The surface that the binder covers on this target, a bacterial protein of the YkgJ cysteine cluster family, is made of helices and the loops beside them. It mixes nonpolar side chains with acidic and basic ones. The binder is a 67-residue minibinder that meets it with its second and third helices. None of these binders has been made or tested, so the structures and outcomes are all computed predictions.

The target sequence is: MSEHPDVTASKINRAKAIEIIPIKLKIQEENLFDKVIKSKSNLTKKLVNLYGFMGEVSGSFSHLTPCEKGCSHCCDIRVDVSKIELSLIKSKARKAYNNATKDLVIGEPCPFLKNNSCSIYEVRPFLCRRHQVFTPSNELCINNDELGQELLSFSEIERSYMYILSESDSEKPKDIREYFQNGN

The starting binder is: DFREWLKELRRDEFDEDDLERFVNFVEYFMSMRRRSGEEDEITDEEWRELLRMFMEILKLKKRKKNQ

Here is the predicted structure of the unmutated complex.
Amino acid sequence: MSEHPDVTASKINRAKAIEIIPIKLKIQEENLFDKVIKSKSNLTKKLVNLYGFMGEVSGSFSHLTPCEKGCSHCCDIRVDVSKIELSLIKSKARKAYNNATKDLVIGEPCPFLKNNSCSIYEVRPFLCRRHQVFTPSNELCINNDELGQELLSFSEIERSYMYILSESDSEKPKDIREYFQNGN
Amino acid sequence: DFREWLKELRRDEFDEDDLERFVNFVEYFMSMRRRSGEEDEITDEEWRELLRMFMEILKLKKRKKNQ
């Protein structure tokens, strides 16, 4: 079987995205882990700063991806969330936190998906920010097709996140739906 | 191979809390792999990098405690 045209296009767009990332951001990413471990900021501030940097990187290639606020097609897949990230959602998006849909399982929409939009978009956890597709449209996403799902892996971003997680002494991450089950 | 190296780690270098944290560390890496659509198991090189990162974090934690 020949490869779906959108999958072929997604590989080209991914390569283009990596190429067009501003050199300033590439240098910043190379030094990110050292900056994070040397910083005197508390862990929550380090996490917020990491989210901000991830947003700068993804913003530089946003025209090559169908992913945007209001797109919800990938919100039914597993997304592990750390306790420190959950606490940030609780503190920064209290109303959305209190309105999270309960008793969902993987395969059903995210607890924070409301009216086809993420109600916690500004404080989305790490994996939601890391998830990118580079297909020309979200057509493959609609079918939950794994085709065209590409993660940009930036080793220093991942190292920094894992450092923050380890320093928080959080219990192991678990799917976001597990935090919103009745009887707990 | 990395699995044999891990078996050689002494318990006085890793307490039970450190082992639990390492398991959590590995689980989050695995979660990121599943989300990427990657189906491969953790390679020996990835295990070594995971342990390197974790051990660096432990050293930093111990240094901060001594200050």
């Amino acid at each position: 079987m020949s490869e779906h045209p959108d999958v072929t296009a997604s590989k080209i767009n991914r390569a283009k995205a990596i190429e067009i990332i501003p050199i300033k951001l590439k240098i910043q990413e190379e030094n990110l882990f050292d900056k994070v471990i040397k910083s005197k900021s508390n862990l929550t501030k380090k996490l917020v700063n990491l989210y901000g940097f991830m947003g700068e990187v993804s913003g530089s290639f946003s025209h090559l991806t169908p992913c945007e606020k209001g797109c919800s097609h990938c919100c039914d897949i597993r997304v592990d969330v750390s306790k420190i990230e959950l606490s940030l959602i609780k503190s920064k998006a209290r109303k959305a936190y209190n309105n999270a849909t309960k008793d969902l399982v993987i395969g059903e929409p995210c607890p924070f998906l409301k009216n086809n939009s993420c109600s916690i978009y500004e404080v989305r956890p790490f994996l939601c920010r890391r998830h990118q597709v580079f297909t020309p449209s979200n057509e493959l996403c609609i079918n939950n097709d794994e085709l065209g799902q590409e993660l940009l892996s930036f080793s220093e971003i991942e190292r920094s996140y894992m450092y923050i997680l380890s320093e928080s002494d959080s219990e192991k991450p678990k799917d976001i739906r597990e935090y919103f089950q009745n009887g707990n | 191979d990395f699995r044999e190296w891990l078996k050689e780690l002494r318990r006085d270098e890793f307490d039970e809390d450190d082992l639990e944290r390492f398991v959590n560390f590995v689980e989050y890496f695995m979660s990121m792999r599943r989300r990427s659509g990657e189906e491969d198991e953790i390679t020996d090189e990835e295990w070594r990098e995971l342990l390197r990162m974790f051990m660096e974090i432990l050293k930093l934690k111990k240094r901060k405690k001594n200050q």

Substitutions are always in the binder. Each step is compared with the baseline, the best design up to that point.

What happens when R35H in helix 2 is combined with K61M in helix 3? The binder is predicted to bind more tightly. Its R35 lay against target I77, V79, L127 and H131 and hydrogen-bonded to the backbone of R78 and L127. Histidine keeps the packing without those bonds. Binder K61 only grazed target S166 and E167, whereas methionine settles against both. Elsewhere, binder Y28 reaches target M162, and binder S36 bonds to target E150. Better packing may outweigh the lost bonds, though neither substitution can be credited alone. Both enter the baseline.

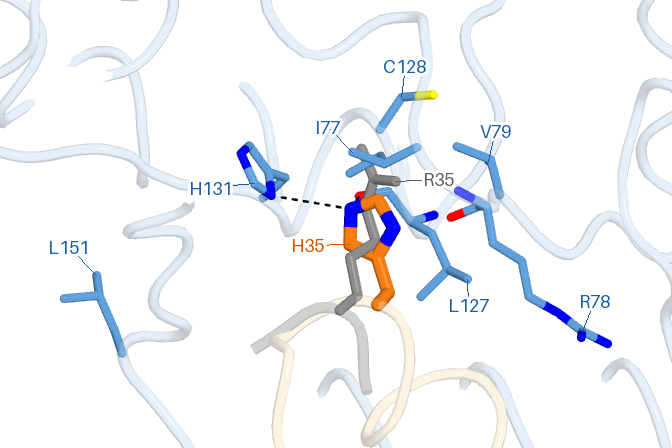
R35H beside target I77, R78, V79, L127 and H131, with the old side chain in gray, the new one in orange and target residues in blue. These views use one predicted model apiece and draw its polar contacts as dashes; the text follows the consensus of the predictions, so the two can differ.

How does the design respond to M32V with L50M? Predicted affinity falls sharply, and the baseline stays. Binder M32, in helix 2, rests among target F126, L127, R130, E158 and M162, with a backbone hydrogen bond to R130. Valine touches R130, Y161 and M162 but gives up the rest. In helix 3, binder position 50 loses its hold on target F154. A short, branched side chain probably fills the site at 32 poorly, although L50M may share the blame.

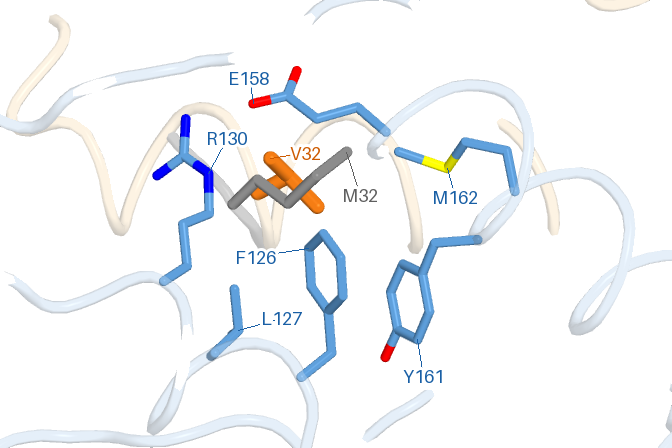
M32V among target F126, L127, R130, E158, Y161 and M162.

What do D1S, Y28A and K59E do together? The modelled interface improves. Binder positions 1 and 59 make no lasting target contact before or after. In helix 2, Y28 covered target M162, L165 and P173, and alanine keeps M162 and L165. The binder shifts, giving up some contacts with target I77, L127 and F154, while its R21 forms a salt bridge with target E167 and its R21 and N24 meet target S166. Removing the bulky ring may let the helix seat differently. All three substitutions are carried forward.

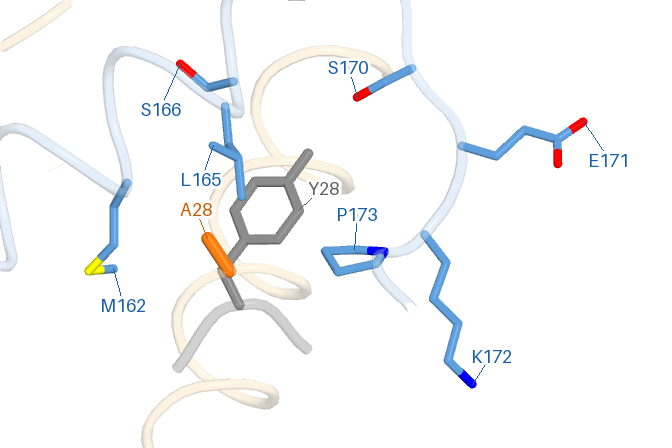
Y28A near target M162, L165, S166 and P173.

Where do F25M and R34F, both in helix 2, take the design? It is predicted to bind more weakly, so neither is kept. Binder F25 lay on target M162 and S166, and R34 formed a salt bridge with target D80 despite sitting near the like-charged R78. The binder now adopts another pose, with M25 disengaged and F34 against target I77, V79, L127 and H131. The new nonpolar contacts apparently do not repay what is lost.

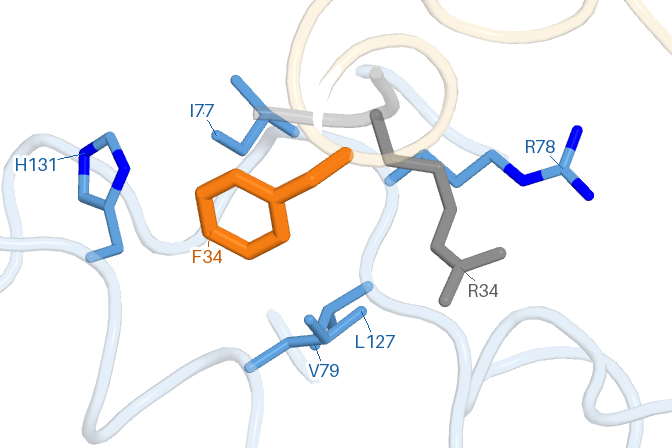
R34F near target I77, V79, L127 and H131, with the old binder overlaid on the new pose.

What follows from R21I and I57L? The modelled interface deteriorates badly, and the pair is dropped. Isoleucine at binder position 21, in helix 2, cannot form the salt bridge with target E167 and only brushes it and S166. In helix 3, leucine at 57 touches the same target residues that isoleucine did, F33, I37 and Y163. The missing charge pair is the more visible explanation, though a subtler cost of leucine's shape remains possible.

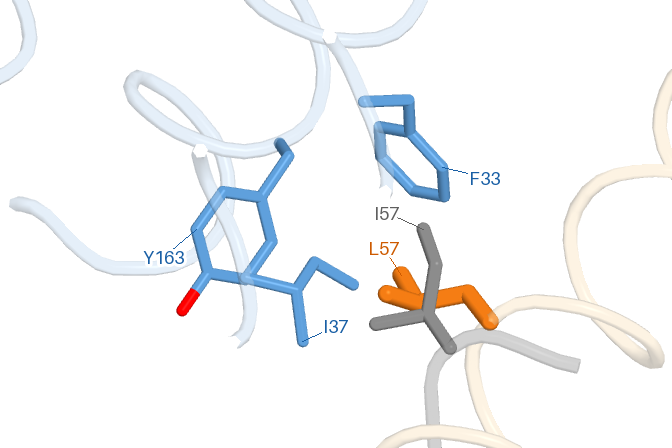
I57L against target F33, I37 and Y163.

And if R21T is paired with F25M? This is expected to hurt a great deal. Binder R21 and F25 together covered target M162, S166 and E167. Neither replacement holds any steady contact, and the binder lies differently. This stretch of helix 2 may help fix the orientation of the whole binder. The baseline is unchanged.

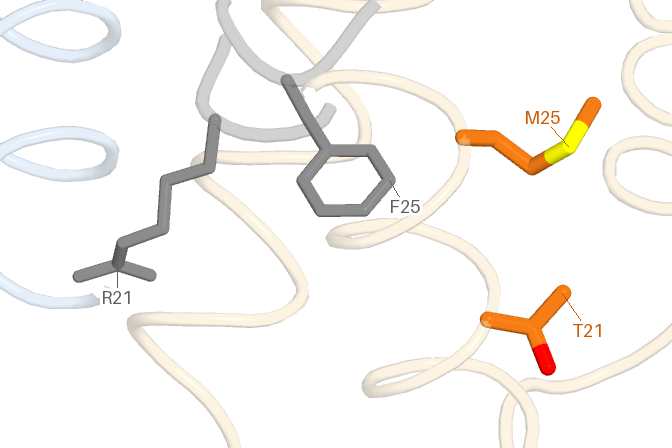
F25M and R21T, with the old binder overlaid on the new pose and no target residue near enough to draw.

How do F29S and R34D fare? Predicted affinity falls, and both are set aside. Binder F29, in helix 2, rested on target M162, while serine merely skims target D80 in an altered pose. Aspartate at 34 has no stable partner. Reversing that charge might seem to suit target R78, but it also replaces attraction to D80 with likely repulsion.

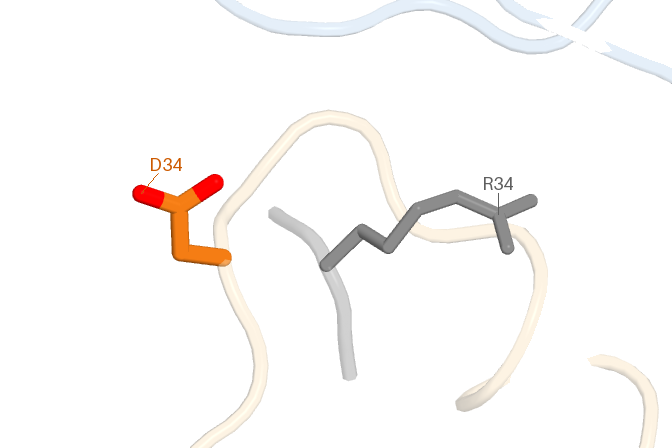
R34D, with the old binder overlaid on the new pose and no target residue in drawing range.

What is the effect of F25Y with M32Q? The binder is predicted to bind more weakly, leaving the baseline in place. Both substitutions roughly preserve size while adding polarity, a hydroxyl at 25 and an amide at 32. The pose changes, and both positions lose their target contacts, including the shared one with M162. Polar groups are costly to bury without hydrogen-bond partners, which may matter here.

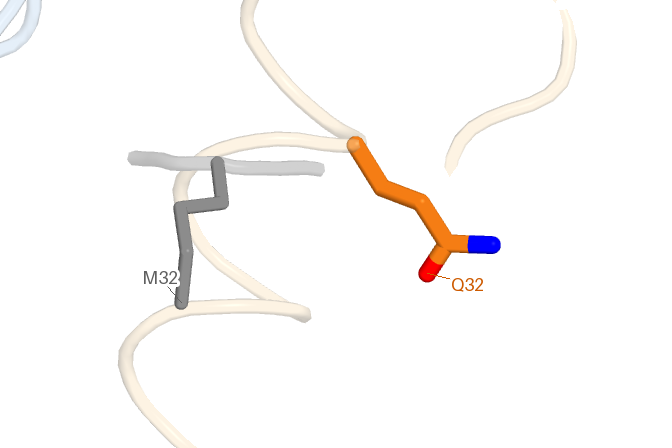
M32Q, with the old binder overlaid on the new pose and no target residue close enough to show.

What about S31T, R34F and K64H at once? The combination is predicted to be very harmful and is discarded. Binder S31, in helix 2, hydrogen-bonded to target D80. In the new pose, threonine bonds to target R130 instead, and F34 moves onto target V79, L127 and H131. In helix 3, histidine loses the bond that K64 made to the backbone of target S39. Releasing D80 at both 31 and 34 plausibly frees the helix to move.

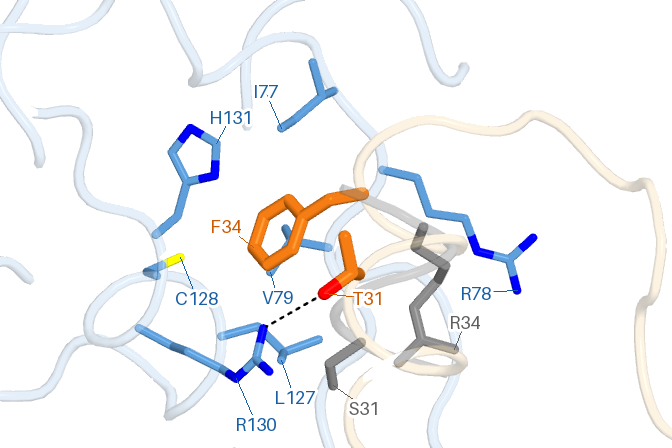
R34F and S31T near target V79, L127, R130 and H131, with the old binder overlaid on the new pose.

What does L58R do on its own? It is predicted to be harmless, with affinity about unchanged. Binder L58, in helix 3, had no regular target contact, and arginine forms a salt bridge with target E167. Meanwhile, binder M61 loses E167 and binder N24 loses target S166. The gain and the losses seem to cancel, so the baseline keeps leucine.

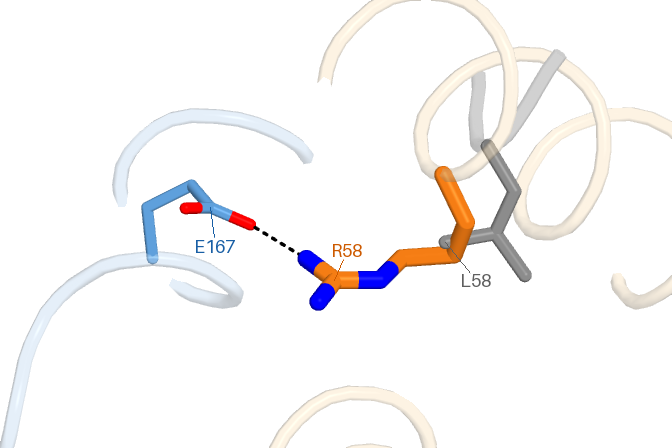
L58R beside target E167.

What comes of F25M, M32G and S36G? The modelled interface deteriorates, and none is retained. Binder S36 had been hydrogen-bonded to target R130. With that bond gone and the packing at 25 and 32 removed, all three positions are disengaged in a different pose. Glycine offers no side chain and tends to destabilize helices, so helix 2 itself may also suffer.

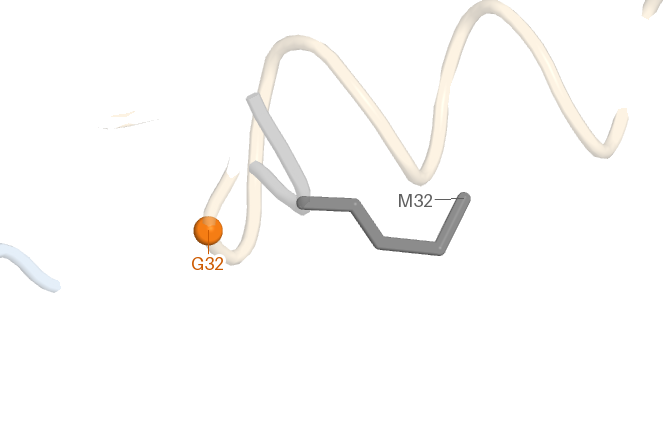
M32G, with the old binder overlaid on the new pose and no target residue near enough to draw.

How does the binder take S31R, I57L and L60K? Predicted affinity falls steeply, and the baseline stands. Arginine might be expected to pair with target D80, where serine bonded, but it ends up against target L151 as the binder repositions. Binder positions 57 and 60 lose the nonpolar patch of target F33, I37 and Y163. A charged lysine is probably a poor substitute for the leucine that covered I37.

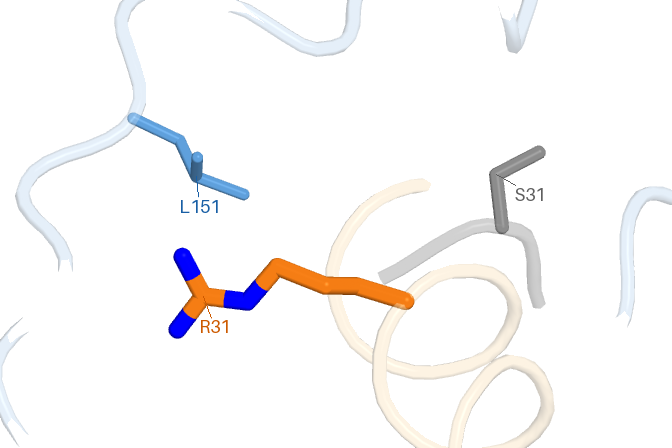
S31R by target L151, with the old binder overlaid on the new pose.

What does K64L alone change? The binder is predicted to bind more tightly. Its K64, toward the end of helix 3, bonded to the backbone of target S39 but also sat near the positive target K46. Leucine removes that like-charge pairing and leans on target I37 and K38. Binder M61 takes up contact with I37 as binder I57 lets it go. This gain belongs to one substitution, and since histidine made no contact here, in a step with other changes, nonpolar packing may matter alongside charge relief. K64L joins the baseline.

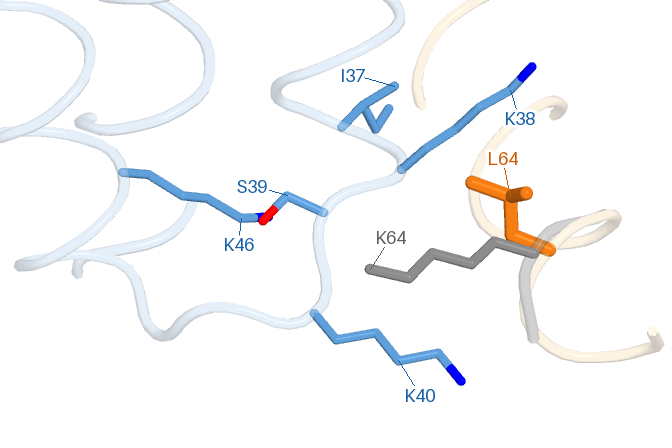
K64L near target I37, K38, S39 and K46.

What results from E27D with M32G? The pair is expected to hurt severely and is not adopted. Binder E27, in helix 2, reached target K172, while the shorter aspartate has no steady partner. Glycine at 32 gives up the site around target F126, R130, E158 and M162, and only glances off target R78, V79 and L127 in a changed pose. Lost reach at either position could contribute.

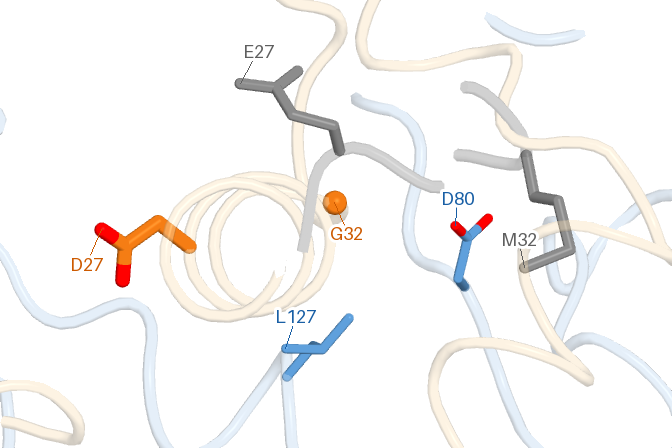
M32G and E27D near target D80 and L127, with the old binder overlaid on the new pose.

Where do R34A and L50Y lead? The modelled interface deteriorates greatly, so the baseline holds. Alanine at binder position 34 avoids the like charge of target R78 but forfeits the salt bridge to D80. Binder L50 scarcely reached target M162, and tyrosine finds no partner in the new pose. As with phenylalanine and aspartate at 34, losing the bridge seems to cost more than the relief is worth, though each came with other substitutions.

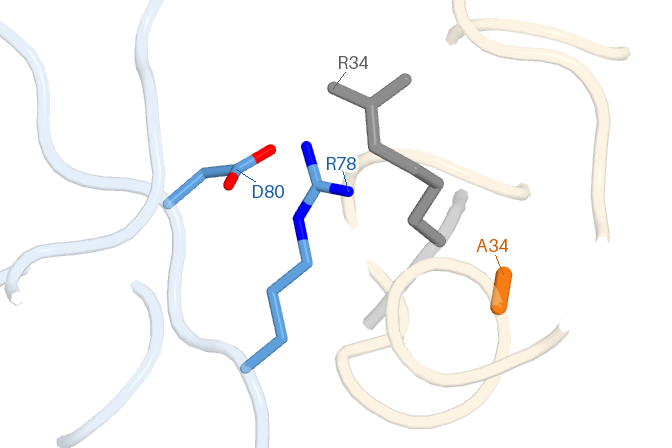
R34A beside target R78 and D80.

What happens with R21Y and S31Y? The binder is predicted to bind far more weakly, and both are rejected. In the baseline, its R21 pairs with target E167 and its S31 bonds to target D80. The variant cannot be placed reliably, so there are no new contacts to interpret. Tyrosine lacks the charge at 21 and may be too bulky at 31, but that is conjecture.

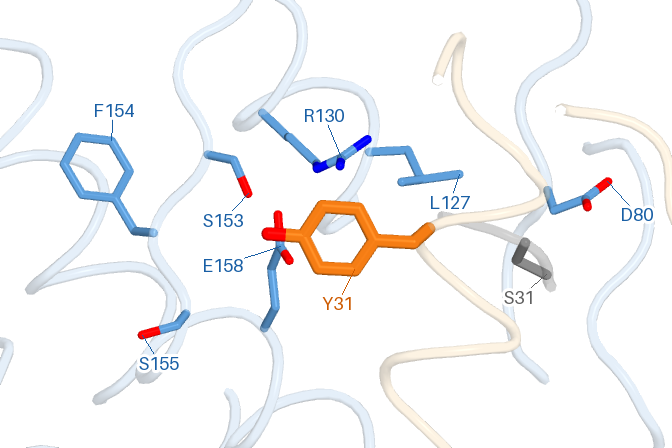
S31Y near target D80, L127, R130 and F154, with the variant overlaid on the earlier design's pose.

How do M32L and E56Q turn out? Predicted affinity rises. Leucine at binder position 32 keeps methionine's contacts with target F126, R130, E158 and M162, preserves the backbone bond to R130, and adds Y161. In helix 3, E56 had paired with target R159 in the starting design but no longer holds that contact, and glutamine touches R159 only lightly. Leucine plausibly supplies nonpolar bulk that valine, glutamine and glycine could not, although E56Q may contribute. Both are kept.

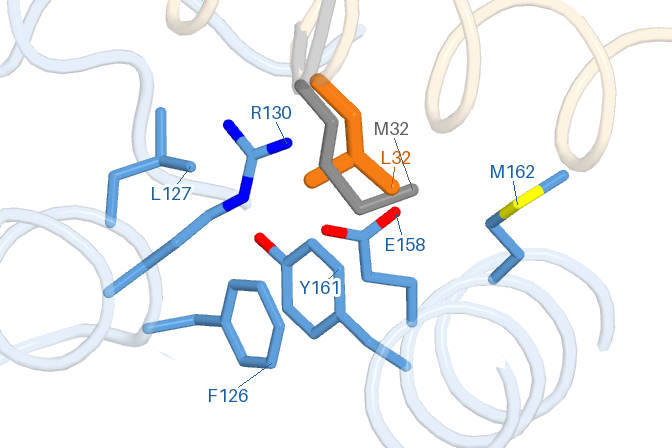
M32L among target F126, L127, R130, E158, Y161 and M162.

This design is the best overall. It carries D1S, Y28A, M32L, R35H, E56Q, K59E, K61M and K64L, and is predicted to bind far more tightly than the start, with a confidently modelled interface.

Its sequence is: SFREWLKELRRDEFDEDDLERFVNFVEAFMSLRRHSGEEDEITDEEWRELLRMFMQILELMKRLKNQ

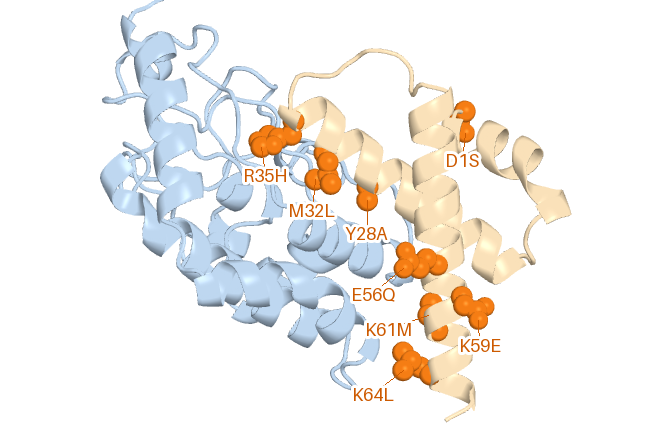
The whole final complex, with the target in pale blue, the binder in pale orange and the side chains that differ from the start as orange spheres.

The predictions favor a nonpolar face on helix 2 around target M162, with binder F25 and F29, a small A28, and leucine at 32 reaching target F126 and Y161. Around it they favor matched polar groups: binder R21 for target E167, binder S31 and R34 for target D80, and binder H35 and S36 near target R130. On helix 3, they favor nonpolar I57, L60, M61 and L64 along target F33, I37 and Y163.

Most of these preferences come from combined substitutions, with only leucine at 64 isolated as a gain. The predictions argue against shrinking position 32 or making it polar, replacing F25, enlarging S31, removing the arginines at 21 and 34, and putting lysine at 60 or 64. An added salt bridge offers no predicted benefit when, as at 58, existing contacts are lost along with it.